User: The target is HxsD, a His-Xaa-Ser system protein from Vibrio, or possibly one domain of it.

Target sequence: MDVNTSPLSFDAKIYSKDALLKASYDLAKYAVFSISMKGSDLLVSIELSSPSTNYHQLCNEFRTVVNDHELRLTIDQQTRAIKETIISAALSEAGVE

Starting nanobody: QVQLVETGGGLVQAGGSLRLSCAASGRSISRFNMAWFRQAPGTEREFVALISSGGDTDYADSVKGRFVISRDNDKNMAYLQMNSLKSEDTAIYYCGAMPAVGKEPSRRPEDYDYWGQGTQVTVSS

Predicted structure:
């Protein structure tokens, strides 16, 4: 049975607090999200802002948005590494050879 | 998390027809309520049509019977078929999306989280 105060659990070794915060911000009009840690888990308590919002559907949307933000964080890290490699190569060519 | 791009705008004679397309990327629109709004210079965005994730539709009185909203979740597209166009339909048309989390689709632009850049529709007399 879905309960408005039931927390979601995320393995902290797989999920980042940053992605959870970003997802909480994106969905702030639908619910208040409270993030805490217990052991190796990040817990997210959800309090719906409107009785018309479906708790189960919101939880599914939250998980989807979290995964989207994790993917964006991974791409951002990879893009930064590529930029740093290009800059390093350009500086090497300009200063050596 | 979802990007929307409108196409299909242009110049059309009064009485004519035009079909707008809204292409989504990043996420499937199957979990979204979709809508079209329009904005003429010096006015606020005006509701045109909406379609829920379940396929239920609603229209502004000014377009009812002339415009048809539809969606194709497989192609990740929403459409607005505009028939019997009038000069007062001239505007920039925007596609909007809001998550389908049990809340009814809204006629208010403030309730939509994602927007396209808009496409100009100009109806000449």

Where does this binder sit?

Advisor: The site is mostly helical, running through target K29 and Y30 and from Q57 to R72, with a loop at P51 to N54. The binder reaches it mainly through CDR1 and CDR3. All structures and binding effects here are computed, not measured. Numbering is sequential along each chain, with no antibody scheme.

User: The first round is R31H+A100Y+D113W. Would it likely compromise the binder's hold?

Advisor: Yes, it likely would. Binder R31 starts with a salt bridge to target E61 and hydrogen bonds to N60 and T64, while binder D113 pairs with target K29 and hydrogen-bonds to Y30. The variant has no reliable pose. Losing both charge pairs is a plausible cause, though A100Y may contribute.

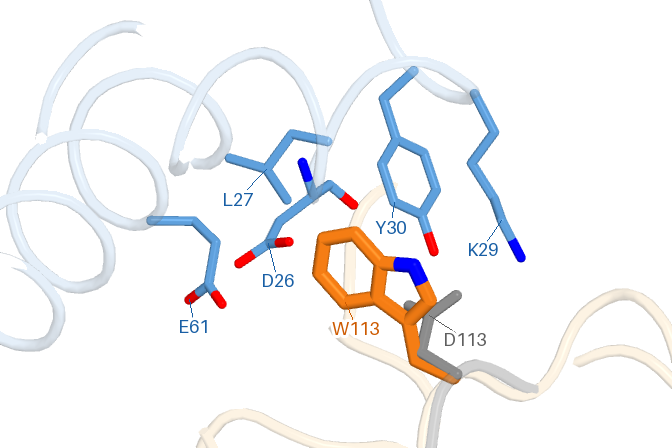
D113W, laid onto the earlier pose near target K29 and Y30, with the old side chain gray, the new one orange and target residues blue. Dashes in these pictures mark polar contacts in a single prediction; the text follows the consensus of the predictions, so the two can differ.

User: What happens to binding with A100Y alone?

Advisor: It is predicted to go down. Binder A100 only grazes target Q57, and the tyrosine variant cannot be placed with confidence. There may be too little room for a ring.

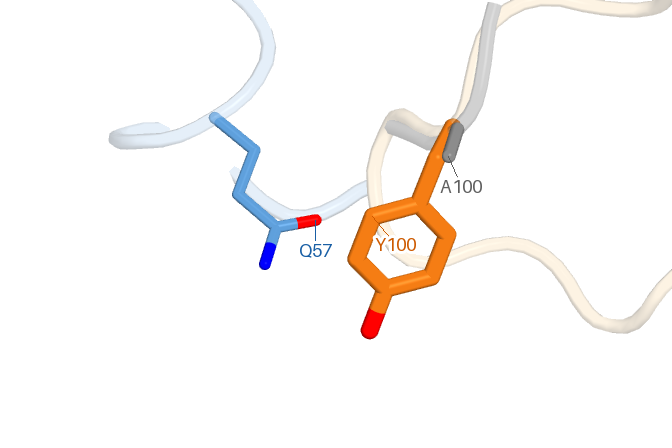
A100Y beside target Q57.

User: For V101Q+D113W, which way does binding move?

Advisor: Downward, by prediction. Binder V101 nestles among target Y30, T53, L58 and E61, its backbone hydrogen-bonded to that of N54. No dependable pose emerges. Polar glutamine may suit this niche poorly, and tryptophan cannot replace the salt bridge to target K29.

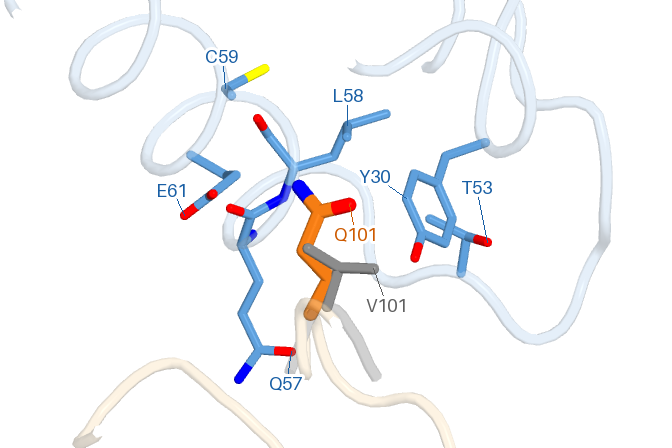
V101Q, overlaid on the earlier pose, among target Y30, T53, L58 and E61.

User: How should V101Y+K103Y rank against the running best?

Advisor: Below it in predicted binding. Binder K103 only brushes target S52, whereas binder V101 is closely surrounded. Crowding at 101 is a reasonable guess, but the variant's placement is too uncertain to confirm it.

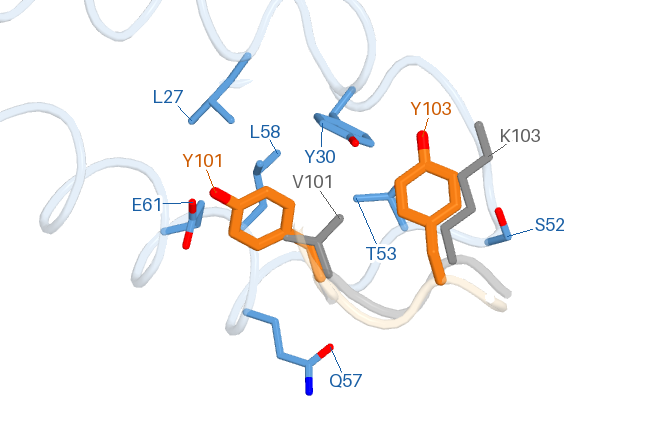
V101Y+K103Y on the earlier pose, near target Y30, S52 and L58.

User: Is R27K+A100G+Y112N expected to increase affinity?

Advisor: No; a decrease is expected. Binder R27 forms a salt bridge with target E61 and rests on T64, while binder A100 and Y112 hardly engage. The new contacts are unresolved. Lysine keeps the charge but has less reach, and glycine may loosen CDR3.

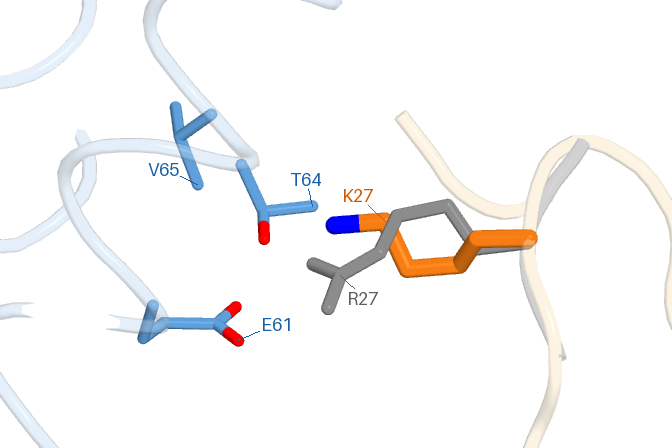
R27K on the earlier pose, near target E61, T64 and V65.

User: Is R31Q+D111E predicted to bind more strongly?

Advisor: No, it is predicted to bind more weakly, with no settled pose, so the start remains the running best. Glutamine lacks the charge that binder R31 offers target E61. Binder D111 meets target K29 through its backbone, so a longer acid has no obvious advantage.

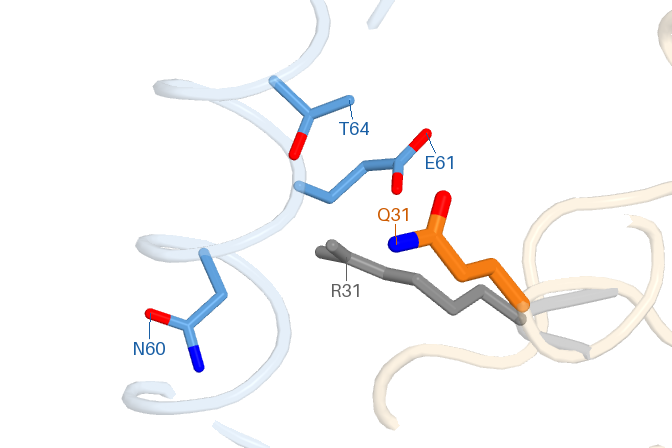
R31Q on the earlier pose, facing target N60, E61 and T64.

User: Would P99Y+Y112H likely compromise the hold?

Advisor: Unlikely; the modelled hold tightens, and this becomes the running best. Binder P99 lies against target Y30 and E61. Tyrosine keeps those contacts, reaches L27 and V65, and adds a backbone hydrogen bond to Y30, so its ring plausibly covers more nonpolar surface. Binder H112 gains a backbone hydrogen bond to target K29, and binder R27 a salt bridge to target D68. Neither edit can take sole credit.

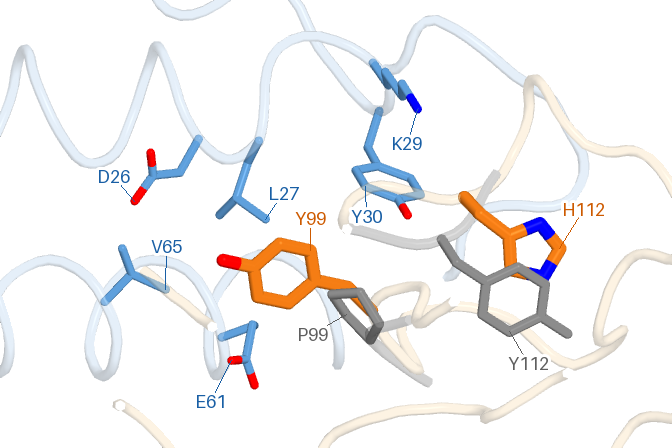
P99Y+Y112H with target L27, K29, Y30, E61 and V65.

User: What happens to binding in the M34L+G102L+K103I variant?

Advisor: It is predicted to go up, and all three edits carry forward. Binder L102 leans on target Y30, replacing glycine's backbone hydrogen bond to Q57. Binder I103 settles against target S52 and N54 and bonds backbone to backbone with S52, which lysine only skimmed. This added packing may outweigh the contacts that binder Y99 and V101 lose with target V65 and T53. Binder position 34 makes no lasting contact either way.

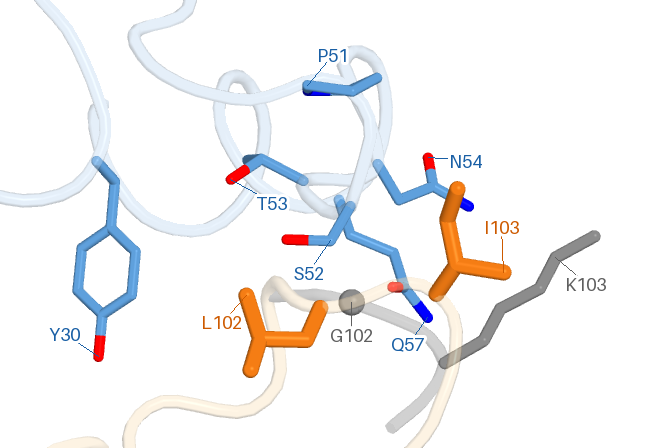
G102L+K103I with target Y30, S52, N54 and Q57.

User: For L102I+I103S, what is the direction of any change?

Advisor: Sharply downward: predicted binding deteriorates, leaving no trustworthy pose. Serine offers much less surface to target S52 and N54, and isoleucine, branching nearer the backbone, may fit target Y30 less well than leucine.

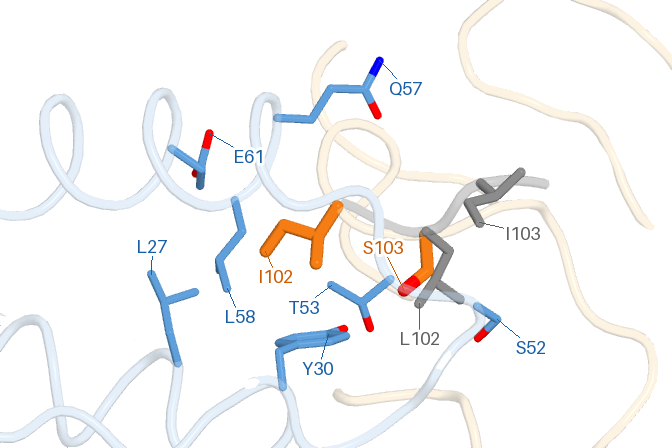
L102I+I103S near target Y30, S52 and T53.

User: How should V101Y alone rank against the running best?

Advisor: Far below it in predicted binding. Binder V101 fits between target Y30, L58 and E61, and the tyrosine variant finds no convincing placement. The niche seems to suit a compact nonpolar side chain.

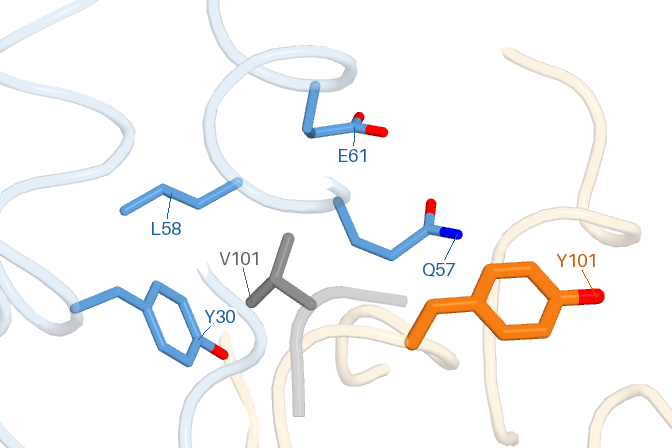
V101Y among target Y30, Q57, L58 and E61.

User: Is I103K expected to increase affinity?

Advisor: No; a large decrease is expected, and the pose becomes uncertain. This round isolates binder I103, suggesting that its packing against target S52 and N54 matters greatly in the running best, even though the starting design accommodates lysine there.

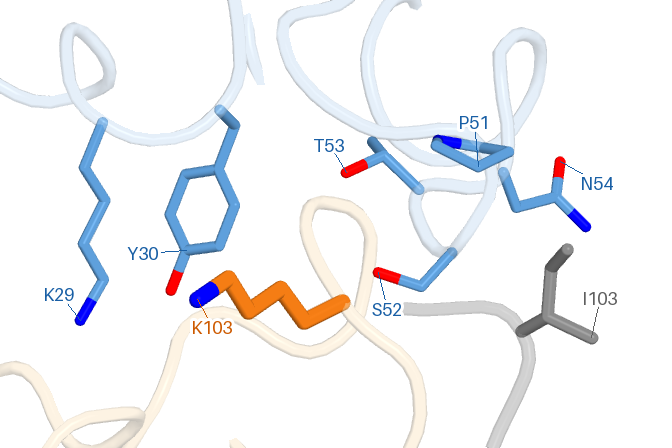
I103K on the earlier pose, beside target P51 to N54.

User: Is H112Q predicted to bind more strongly?

Advisor: Yes, stronger binding is predicted, and the edit is kept. At this stage, either residue at binder position 112 only grazes target K29. Binder R27 is no longer close to target R72, which might ease charge repulsion, but the local contacts do not explain the gain.

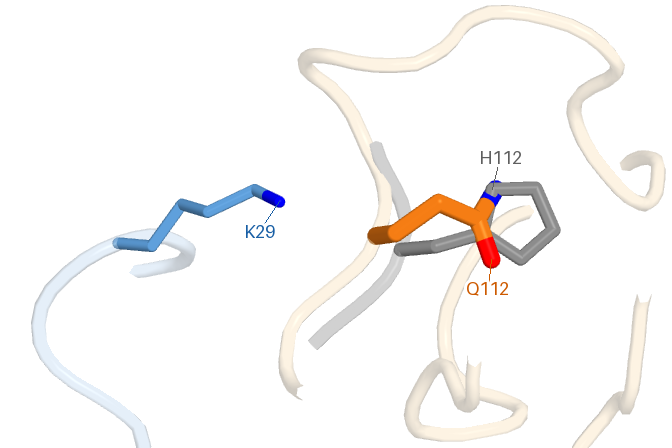
H112Q beside target K29.

User: Would M98A+D111G likely compromise the hold?

Advisor: Unlikely; the hold is predicted to tighten, making this the running best. Binder A98 gives up methionine's faint contact with target Y30. Binder G111 loses aspartate's backbone hydrogen bond to target K29 and only brushes K29 and Y30. These contacts do not account for the improvement; perhaps smaller residues let CDR3 settle more comfortably.

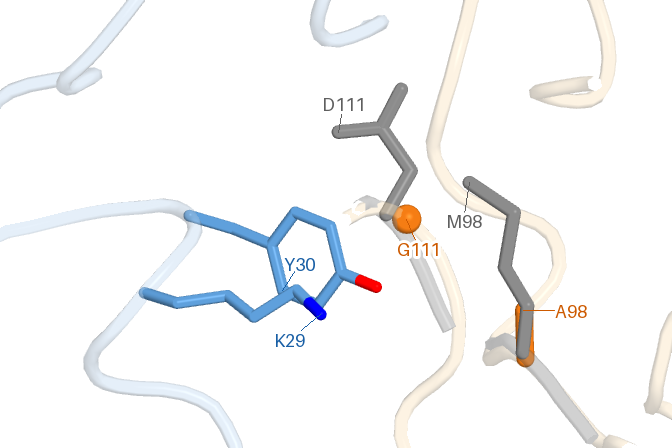
M98A+D111G near target K29 and Y30.

User: What happens to binding with Y99H+A100L+G111D?

Advisor: It is expected to go down. Binder H99 keeps tyrosine's contacts with target L27, Y30 and E61 and even adds a hydrogen bond to E61. Binder L100 and D111 stay marginal, while binder L102 loses its contact with target T53. The cause is unclear, but an extra hydrogen bond does not guarantee a gain.

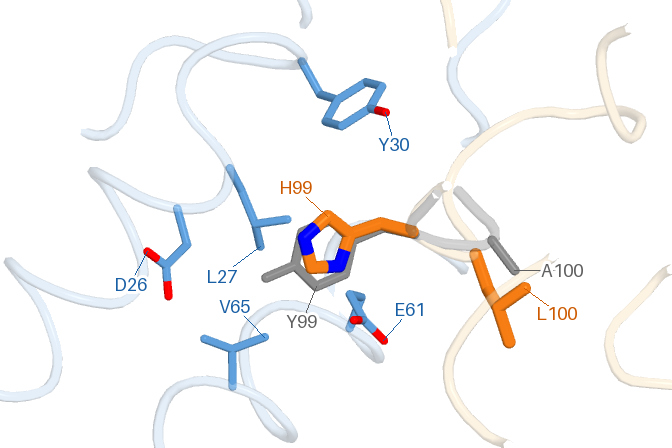
Y99H+A100L with target L27, Y30 and E61.

User: For R31Y+I103N, which way does binding move?

Advisor: Steeply downward in the prediction, with no reliable pose. Tyrosine cannot reproduce the salt bridge from binder R31 to target E61, and asparagine puts a polar group where binder I103 lies against target S52 and N54. Either loss could matter.

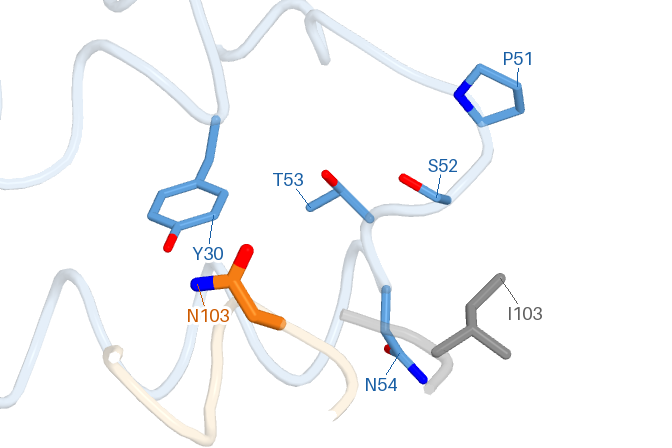
I103N on the earlier pose, near target S52 and N54.

User: How should D113E+Y114E rank against the running best?

Advisor: Far below it in computed binding. Binder D113 pairs with target K29 and both hydrogen-bonds to and rests on Y30, while binder Y114 has no stable contact. The variant's placement is unresolved. A longer acid may spoil that geometry, or losing the tyrosine may unsettle the loop.

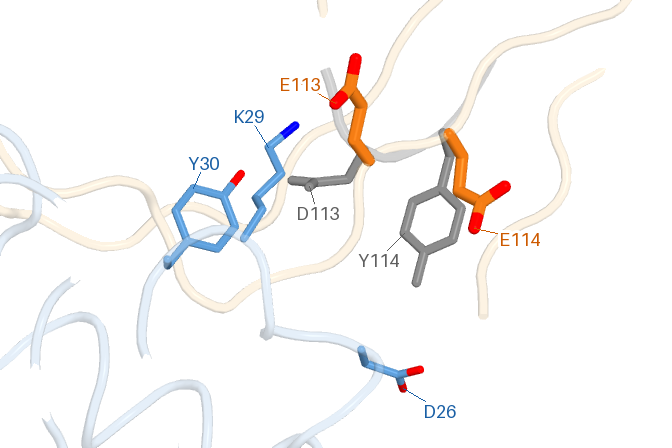
D113E+Y114E on the earlier pose, near target D26, K29 and Y30.

User: Is I103K+E104I+Q112Y expected to increase affinity?

Advisor: No; a large decrease is expected, without a clear pose. Binder E104 has no lasting contact, and binder Q112 now hydrogen-bonds to target K29 through its backbone. I103K is already damaging alone and could suffice here, so little can be concluded about the other edits.

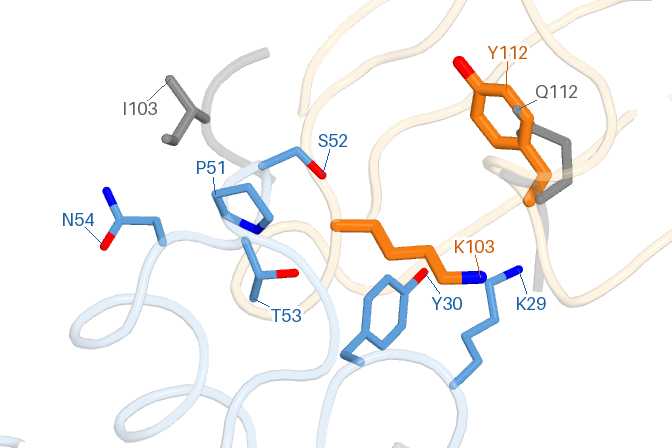
I103K+Q112Y on the earlier pose, near target K29, S52 and N54.

User: Is R31Y+V101F predicted to bind more strongly?

Advisor: No, it is predicted to bind much more weakly. Binder F101 keeps valine's contacts and adds target L27, T53 and Q57. However, binder Y31 loses the salt bridge to target E61 and the hydrogen bond to T64, and binder L102 and I103 lose contact with target T53 and N54, respectively. The larger ring may gain its contacts at its neighbors' expense.

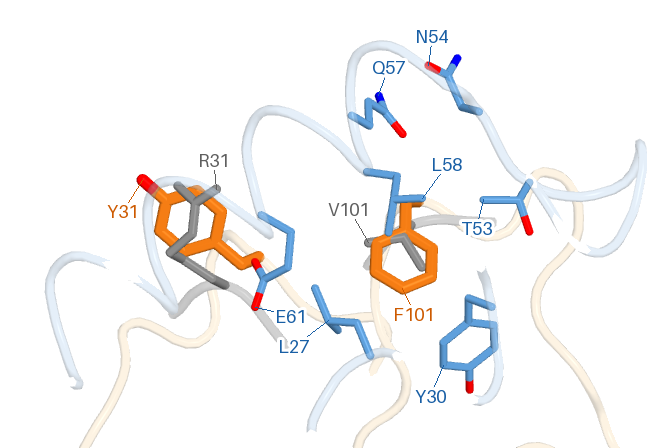
R31Y+V101F with target L27, Y30, T53, L58 and E61.

User: Would S53A+I103P likely compromise the hold?

Advisor: Yes, a weaker hold is predicted. Binder position 53 has no steady contact before or after. Binder P103 merely skims target S52 and Q57, and binder L102 comes off target Y30. Proline has no backbone NH and restricts loop shape, which may explain why the backbone hydrogen bond with target S52 disappears.

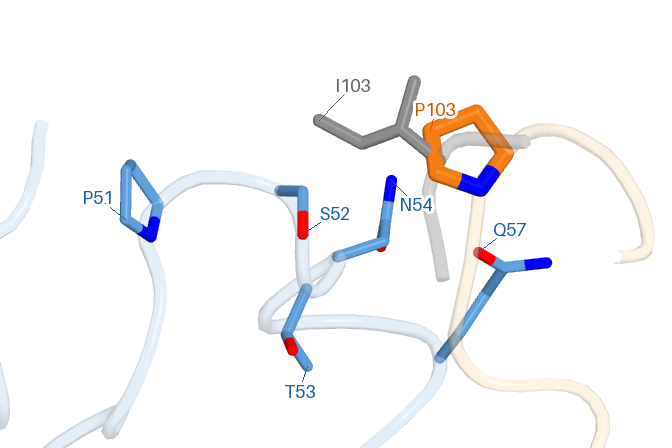
I103P beside target S52, N54 and Q57.

User: Which design is best overall?

Advisor: The one carrying M34L+M98A+P99Y+G102L+K103I+D111G+Y112Q. It is predicted to bind far better than the start, with a confidently modelled interface.

Final sequence: QVQLVETGGGLVQAGGSLRLSCAASGRSISRFNLAWFRQAPGTEREFVALISSGGDTDYADSVKGRFVISRDNDKNMAYLQMNSLKSEDTAIYYCGAAYAVLIEPSRRPEGQDYWGQGTQVTVSS

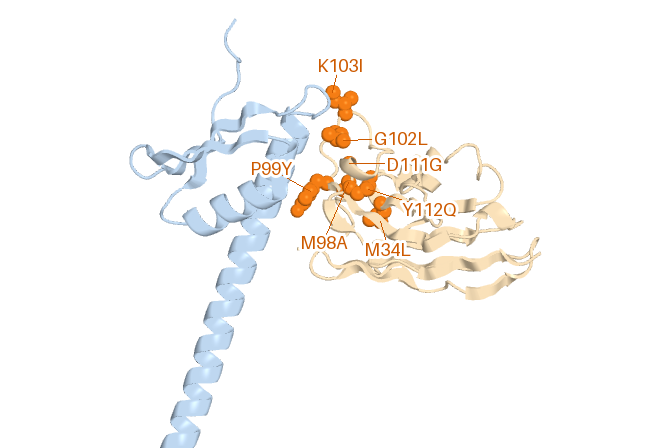
The whole final complex, target pale blue and binder pale orange, with side chains that differ from the start as orange spheres.

User: What does this target want from a binder?

Advisor: The predictions favor a largely nonpolar CDR3 stretch around target Y30 and the nearby loop. That means tyrosine at binder 99 against target L27, Y30 and E61, compact valine at 101 beside target L58, leucine at 102 on target Y30 and T53, and isoleucine at 103 along target S52 and N54. Backbone hydrogen bonds from binder 101 and 103 fasten this stretch to the target loop.

They also favor keeping complementary charges around that patch: binder R31 with target E61, binder R27 with target D26 and D68, and binder D113 with target K29, although these positions are only changed alongside others. Glutamine is preferred to histidine at binder 112, and small residues at 98 and 111 are favored as a pair.

The clearest things to avoid in the binder are tyrosine at 100 or 101 and lysine at 103, each predicted to weaken binding alone. Combined edits also argue against small polar residues or proline at 103, and against giving up a salt bridge for a bulky ring.